The target is a pentapeptide repeat-containing protein from Candidatus Uhrbacteria.

Target sequence: MAGGSVHLRSFSDCRFVRCIFSGCDLTGSTFSDCTFEQCDLSGVKLVDCGLRQVRFVRSKLLGVDFTRCTINFFALSFDDCLVESCNFSGLPMKGTKFLDSIVRECVFGRTNLSKSSFERTDLSDSVFHDANLSEADFSRAKNYAICPTTNKVAKAKFSLPEAVSLLRGLDIELE

Starting nanobody, numbered sequentially along the chain: EVQLVESGGGVVQPGGSLRLSCVASRITVSTYFMAWYRQTPGNQRDWLATIFLSDSTDYADSVKGRFTVSRDNAKNTVYLQMNSLRPEDTALYYCRDEFSEYWGQGTLVTVSS

The two are predicted to dock like this:
């Protein structure tokens, strides 16, 4: 029973509960309208993988490179997840939700995150570079470092006092 | 190296209550999925409860309504409040990070008349 069952497979309307996928190679597989609940997906390989309306709930994702996913209908969300050292660069992530989560040491380079949400999410050491954050919701998010001159932040929501951190990119001193 | 030290076990009569503590070092309990398990001799460790990053919780059916998991971030400690204890709750109780391979020594709970 070889690992061929994880390659070039299509999963639709599946709910994976308490599954350990750590280190699995999911190359060429497609997940449509799927939920991963209380799963460990750390280190999964997503080359040519389709993630189409995929929800991660109460799950751990450490060291996952999403940049090799196929982009048609790419859509995912995270609720109450640990997302660490993941790469989301260059992805079409409009409206994506990262809620009540820890999203640390992640990279969002040239990522379209317009109308996304990071409500109540800890963004320690995550990098936003040339990202579209227009109309994104950072209500009660913390530990973000977002330079407003190199990212699009028009109409994005921020909560005080954490929003003061937006000034760090202006090379000013605050008392 | 992660260390999790369980305490608070003891002998209690049926119907009684105990609160177990799990003090962590080298990890911050608020950034991990912290869980309680128990084990009787000759058996696998059984999952009991998990507290998630949002402070939401989930429980095994055998303890739902009787056990409550919580944490105190200032003390870097996770608790298991056990009420309405039964003889079948007699076991060695462990805490751990849900996705870790680490196990501590546990704390013994004995429910007997």
């Amino acid at each position: 029973m070889a690992g061929g069952s994880v390659h070039l497979r299509s999963f639709s309307d599946c709910r994976f509960v308490r599954c350990i996928f750590s280190g699995c190679d999911l190359t060429g597989s497609t997940f449509s309208d799927c939920t991963f609940e209380q799963c460990d997906l750390s280190g999964v390989k997503l080359v040519d993988c389709g993630l189409r309306q995929v929800r991660f709930v109460r799950s751990k994702l450490l060291g996952v490179d999403f940049t090799r996913c196929t982009i048609n209908f790419f859509a995912l969300s995270f609720d109450d997840c640990l997302v660490e050292s993941c790469n989301f660069s260059g992805l079409p992530m409009k409206g994506t939700k990262f809620l009540d989560s820890i999203v640390r040491e992640c990279v969002f380079g040239r990522t379209n995150l317009s109308k996304s949400s990071f409500e109540r999410t800890d963004l320690s050491d995550s990098v936003f570079h040339d990202a579209n954050l227009s109309e994104a919701d950072f209500s009660r998010a913390k530990n973000y470092a977002i330079c407003p001159t190199t990212n699009k932040v028009a109409k994005a929501k921020f909560s005080l006092p954490e929003a003061v951190s937006l000034l760090r990119g202006l090379d000013i001193e605050l008392e | 190296e992660v260390q999790l030290v369980e305490s608070g076990g003891g002998v209690v009569q049926p119907g009684g209550s105990l609160r177990l503590s799990c003090v962590a070092s080298r990890i911050t309990v608020s950034t991990y999925f912290m869980a309680w398990y128990r084990q009787t001799p000759g058996n696998q460790r059984d999952w009991l409860a998990t507290i998630f990053l949002s402070d939401s919780t989930d429980y095994a059916d055998s303890v739902k309504g009787r056990f409550t998991v919580s944490r105190d971030n200032a003390k870097n400690t996770v608790y298991l409040q056990m009420n309405s204890l039964r003889p079948e709750d007699t076991a060695l109780y462990y805490c751990r990070d849900e996705f870790s391979e680490y196990w501590g020594q546990g704390t013994l709970v004995t429910v007997s008349s």

All structures and effects of mutations described here are computational predictions, not measurements.

## Step 1: F33→W and D58→G

Binder F33, in CDR1, rests against target R58 and S59, while binder D58, in CDR2, hydrogen-bonds to target Q38. The double mutant is predicted to bind much more weakly than the starting design, which remains the incumbent, the best design so far. No reliable binding pose emerges. Crowding by tryptophan or loss of the hydrogen bond could be responsible.

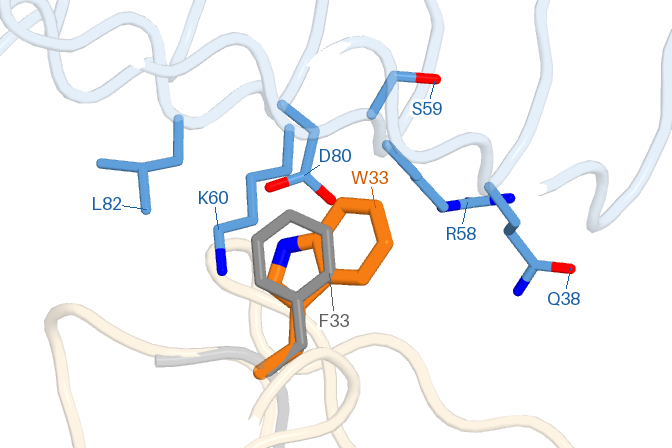
F33→W, with the old side chain in gray, the new one in orange, and target residues including R58, S59 and L82 in blue. In every panel, a dashed line is a polar contact in that particular model; a bond that most other predictions lack is treated as absent in the text.

## Step 2: L53→W and S54→R

In CDR2, both original residues hydrogen-bond to target D80. L53 also lies against target C81, L82 and I102, and S54 against target D100. Predicted binding is far weaker, and the pair is discarded. The nanobody cannot be placed confidently, perhaps because the larger side chains do not fit together here.

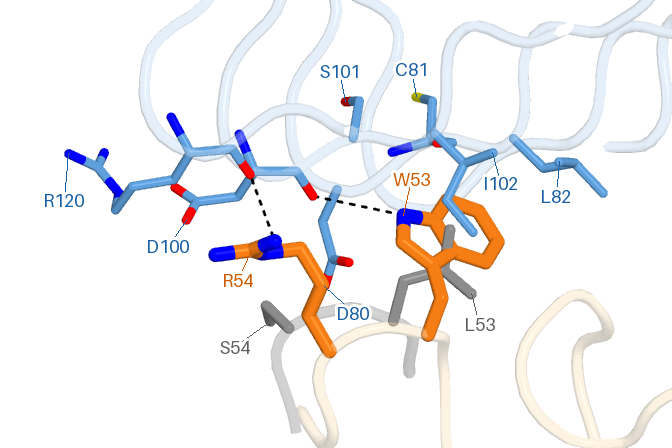
L53→W and S54→R beside target D80, L82, D100 and I102.

## Step 3: T31→Q

T31, in CDR1, touches target I102. With glutamine, the nanobody is predicted to bind more tightly and becomes the incumbent. Q31 touches the same isoleucine, so the contacts alone do not explain the gain.

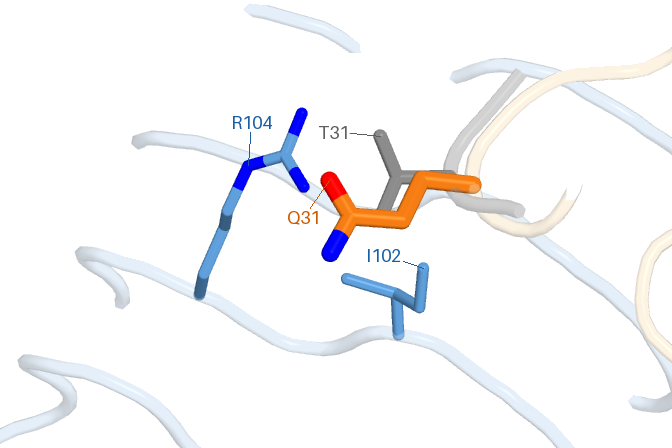
T31→Q near target I102 and R104.

## Step 4: F52→M and S56→T

In CDR2, F52 lies against target Q38 and R58, and S56 hydrogen-bonds to target R58 and D80. This variant is predicted to bind much more weakly, so the incumbent stands. Its pose is uncertain. Flexible methionine may be a poor substitute for a flat ring, or threonine's methyl group may disturb the hydrogen bonds.

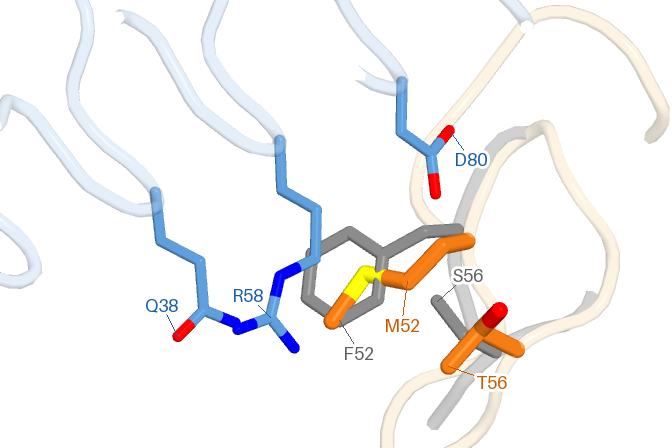
F52→M and S56→T with target Q38, R58 and D80.

## Step 5: F33→T and S54→T

The incumbent's F33 contacts target R58, S59 and C81, and its S54 hydrogen-bonds to target D80. Much weaker predicted binding rules the pair out. There is no dependable pose to inspect, but removing the ring plausibly leaves a gap, and branching at position 54 may contribute.

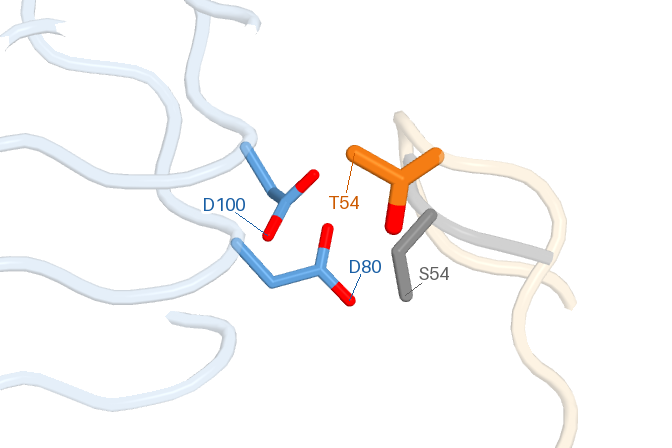
S54→T next to target D80 and D100.

## Step 6: F52→W and E101→D

Binder F52 meets target Q38 and R58, whereas E101, in CDR3, has no persistent contact. The mutant is predicted to bind more weakly and is set aside. W52 keeps the same partners, and D101 remains unengaged. Binder F33 gains contact with target L82, and binder D58 a salt bridge to target R58, but binder S56 loses its bond to target D80 and binder F99 leaves target I20. The larger ring may shift the surrounding interface.

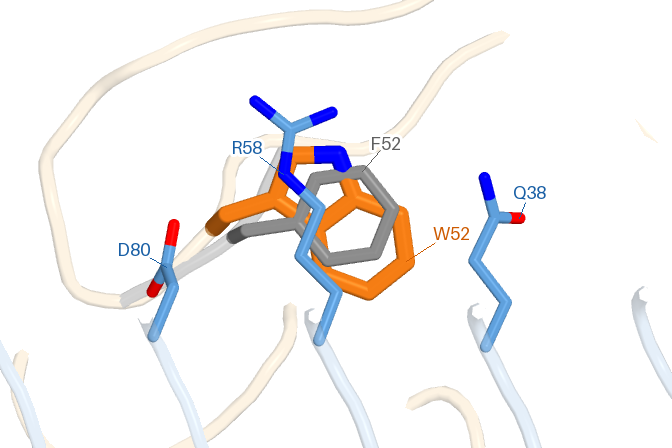
F52→W among target Q38, R58 and D80.

## Step 7: S54→K and E98→R

Binder S54 hydrogen-bonds to target D80, while E98, in CDR3, makes no lasting contact. The result is predicted to bind more tightly, and both mutations enter the incumbent.

K54 forms salt bridges with target D79 and D100 and lies along target D80. R98 hydrogen-bonds to target Q38, although it approaches the positive charge of target R18. Nearby packing also shifts, with binder F33 reaching target L82 and binder L53 trading target C81 for S101. Lysine's match to the acidic patch is a likely benefit, but neither mutation is tested alone.

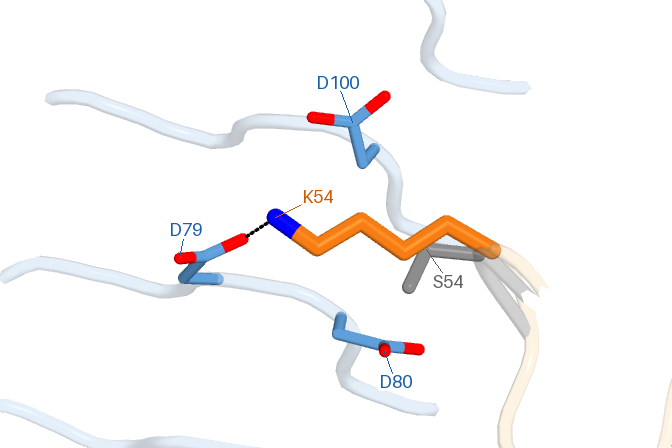
S54→K beside target D79, D80 and D100.

## Step 8: F52→P and L53→Y

Binder F52 covers target Q38 and R58. Its neighbor L53 touches target L82, S101 and I102 and makes a backbone hydrogen bond to target D80. The variant is expected to bind far more weakly and is dropped. No convincing complex is found. Proline may distort CDR2, or tyrosine may be too bulky for leucine's place.

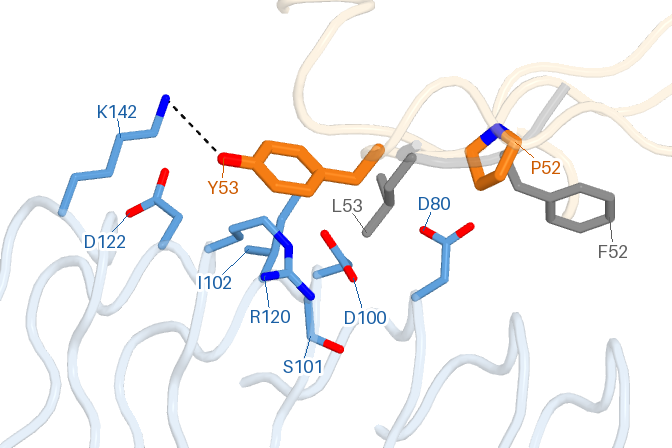
L53→Y and F52→P with target D80, D100, S101 and I102.

## Step 9: Y32→K and Y59→D

Y32, in CDR1, only grazes target L82 and R104, and Y59, in CDR2, has no regular target partner. Together the mutations give tighter predicted binding and are carried forward. The contacts offer no clear reason: D59 stays unengaged, and K32 sits near target R104, where like charges should repel.

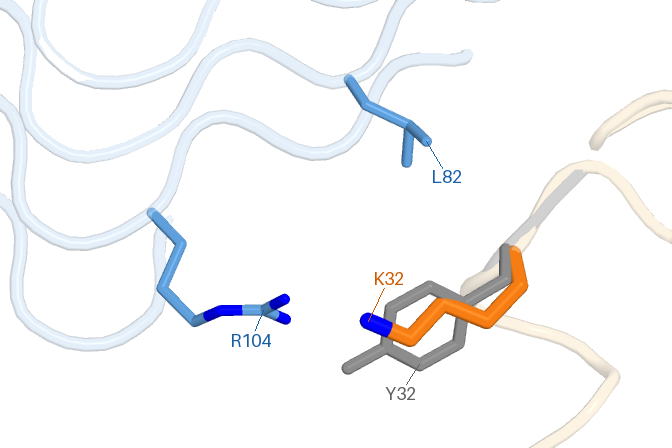
Y32→K near target L82 and R104.

## Step 10: F33→Y

Binder F33 now nestles against target R58, S59, C81 and L82. The tyrosine variant is predicted to bind about as tightly, so the incumbent keeps phenylalanine. Y33 retains most of the packing and hydrogen-bonds to the target backbone at S59, D80 and L82. These bonds may only repay the cost of taking the hydroxyl out of water.

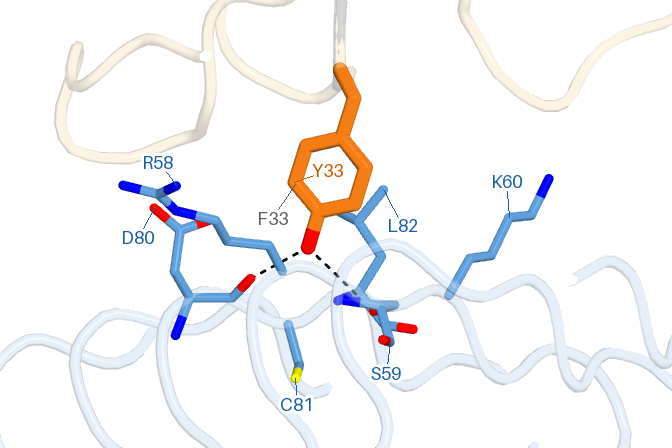
F33→Y among target R58, S59, D80 and L82.

## Step 11: L53→S

Binder L53 fits against target D80, L82, S101 and I102. With serine alone substituted, the nanobody is predicted to bind much more weakly, and leucine stays. S53 keeps the backbone bond to target D80 and adds a side-chain bond, but the packing disappears. Binder Q31 also loses target I102, and binder K54 its salt bridge to target D79. Extra hydrogen bonding apparently cannot replace a well-fitted hydrophobic side chain.

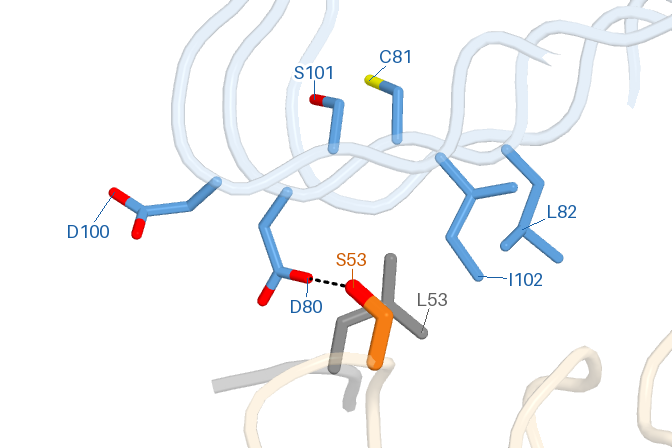
L53→S beside target D80, L82, S101 and I102.

## Step 12: K32→P and T57→L

Binder K32 lies near target R104, and T57, in CDR2, brushes target R58. Modelled binding is far weaker, leaving the incumbent unchanged. P32 touches target L82, while L57 has no stable contact. Binder L53 loses target L82, binder Q31 loses target I102, and framework residue W47 loses target R18. Proline may reshape CDR1, though its effect cannot be separated from leucine's.

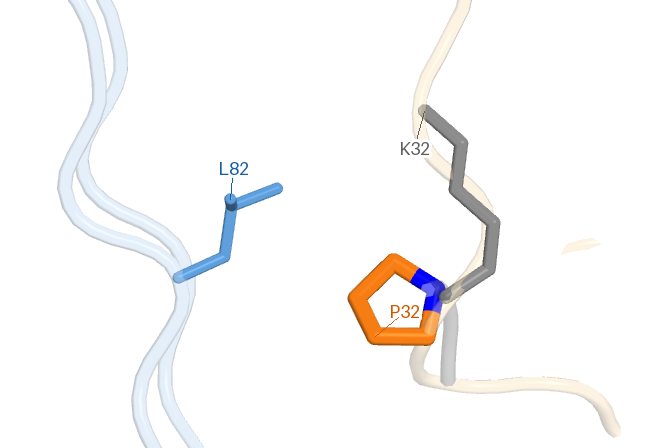
K32→P next to target L82.

## Step 13: F52→L and D58→Y

Binder F52 rests on target Q38 and R58. Binder D58 hydrogen-bonds to the same glutamine and now forms a salt bridge with target R18. This mutant is predicted to bind much more weakly and is not kept. Its placement is unresolved, but losing either the flat ring at 52 or the negative charge at 58 could be costly.

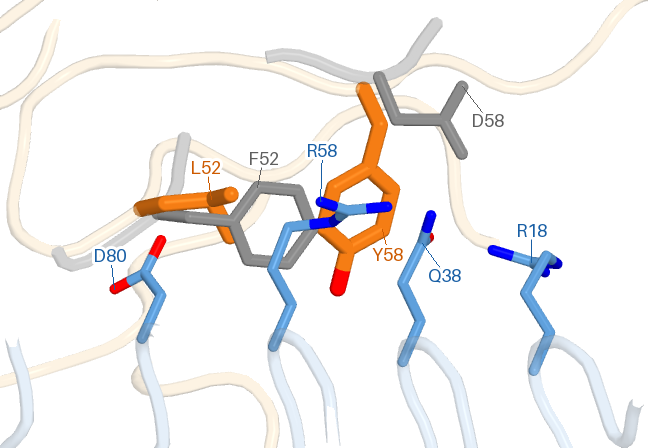
D58→Y and F52→L with target R18, Q38 and R58.

## Step 14: F33→L and R98→Y

Binder F33 contacts target R58, S59, C81 and L82, while binder R98 hydrogen-bonds to target Q38 near target R18. The prediction is for much weaker binding, so the incumbent holds. L33 retains only target R58 and L82, Y98 merely skims the surface, and binder F99 shifts away from target I20. Reduced packing and the missing hydrogen bond may both matter.

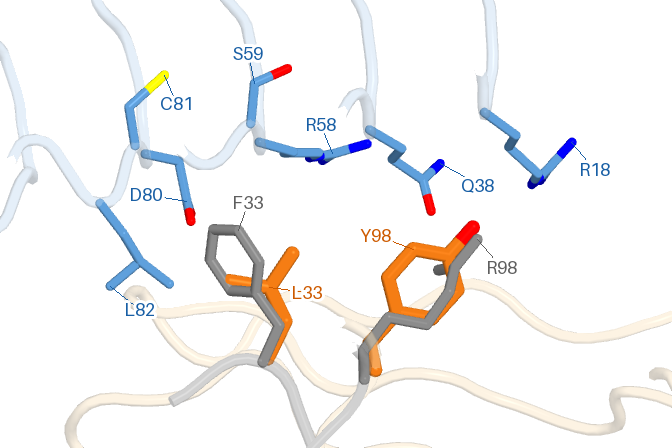
F33→L and R98→Y among target R18, Q38, R58 and L82.

## Step 15: Q31→T and K54→S

Both mutations restore starting residues. Binder Q31 touches target I102, and binder K54 pairs with target D79 and D100. The revertant is predicted to bind more weakly and is rejected. T31 still touches the isoleucine and S54 hydrogen-bonds to target D80, but the salt bridges vanish. This agrees with steps 3 and 7 without isolating lysine's contribution.

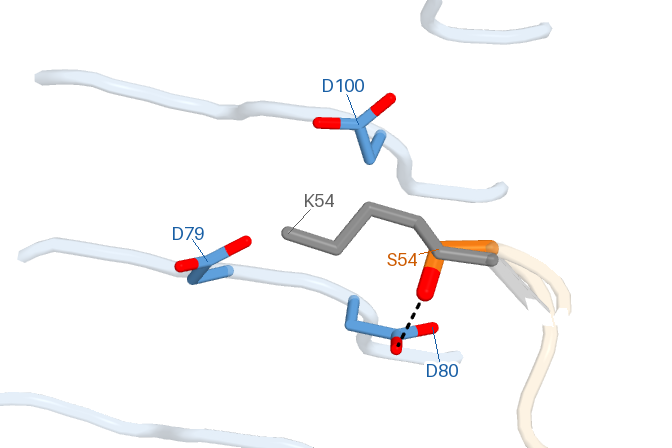
K54→S beside target D79, D80 and D100.

## Step 16: D58→N

Binder D58 engages target R18 through a salt bridge and target Q38 through a hydrogen bond. The asparagine variant is predicted to bind more weakly, so aspartate remains. N58 preserves the hydrogen bond but not the salt bridge, and binder W47 loses contact with target R18. Because the two side chains are similar in size, charge is the likely difference.

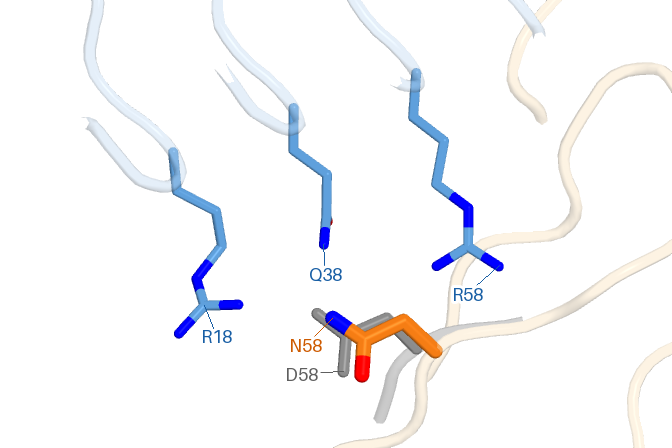
D58→N near target R18, Q38 and R58.

## The resulting design

The overall best is the incumbent from step 9, carrying T31→Q, Y32→K, S54→K, Y59→D and E98→R. It is predicted to bind much more tightly than the starting nanobody, with a confidently modelled interface.

Final sequence: EVQLVESGGGVVQPGGSLRLSCVASRITVSQKFMAWYRQTPGNQRDWLATIFLKDSTDDADSVKGRFTVSRDNAKNTVYLQMNSLRPEDTALYYCRDRFSEYWGQGTLVTVSS

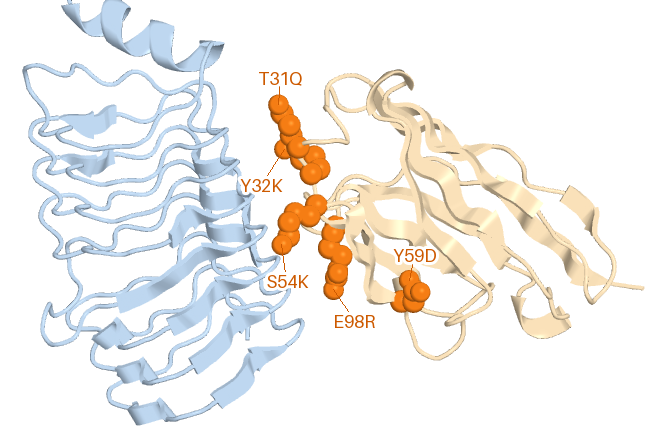
The final complex, with the target in pale blue, the binder in pale orange, and side chains that differ from the start as orange spheres.

## What this target wants from a binder

The predictions favor close hydrophobic packing flanked by complementary charges. On the binder, that means phenylalanine or tyrosine at 33, phenylalanine at 52, and leucine at 53 against target L82 and I102. Binder F99, never mutated, extends the packing to target I20, C39, D40 and K60.

Around this core, they favor glutamine at 31, aspartate at 58 facing target R18, and lysine at 54 facing target D79 and D100. Binder S56 and R98 add hydrogen bonds. The evidence is clearest at binder positions 31, 53 and 58 and for tyrosine at 33, where single mutations isolate the effect.

The predictions disfavor shrinking binder L53 to serine or neutralizing binder D58. Less directly, paired mutations warn against proline at 32 or 52, bulky rings at 53, and removing or enlarging the ring systems at 33 and 52. Added hydrogen bonds do not by themselves ensure tighter predicted binding, especially when they come at the expense of packing.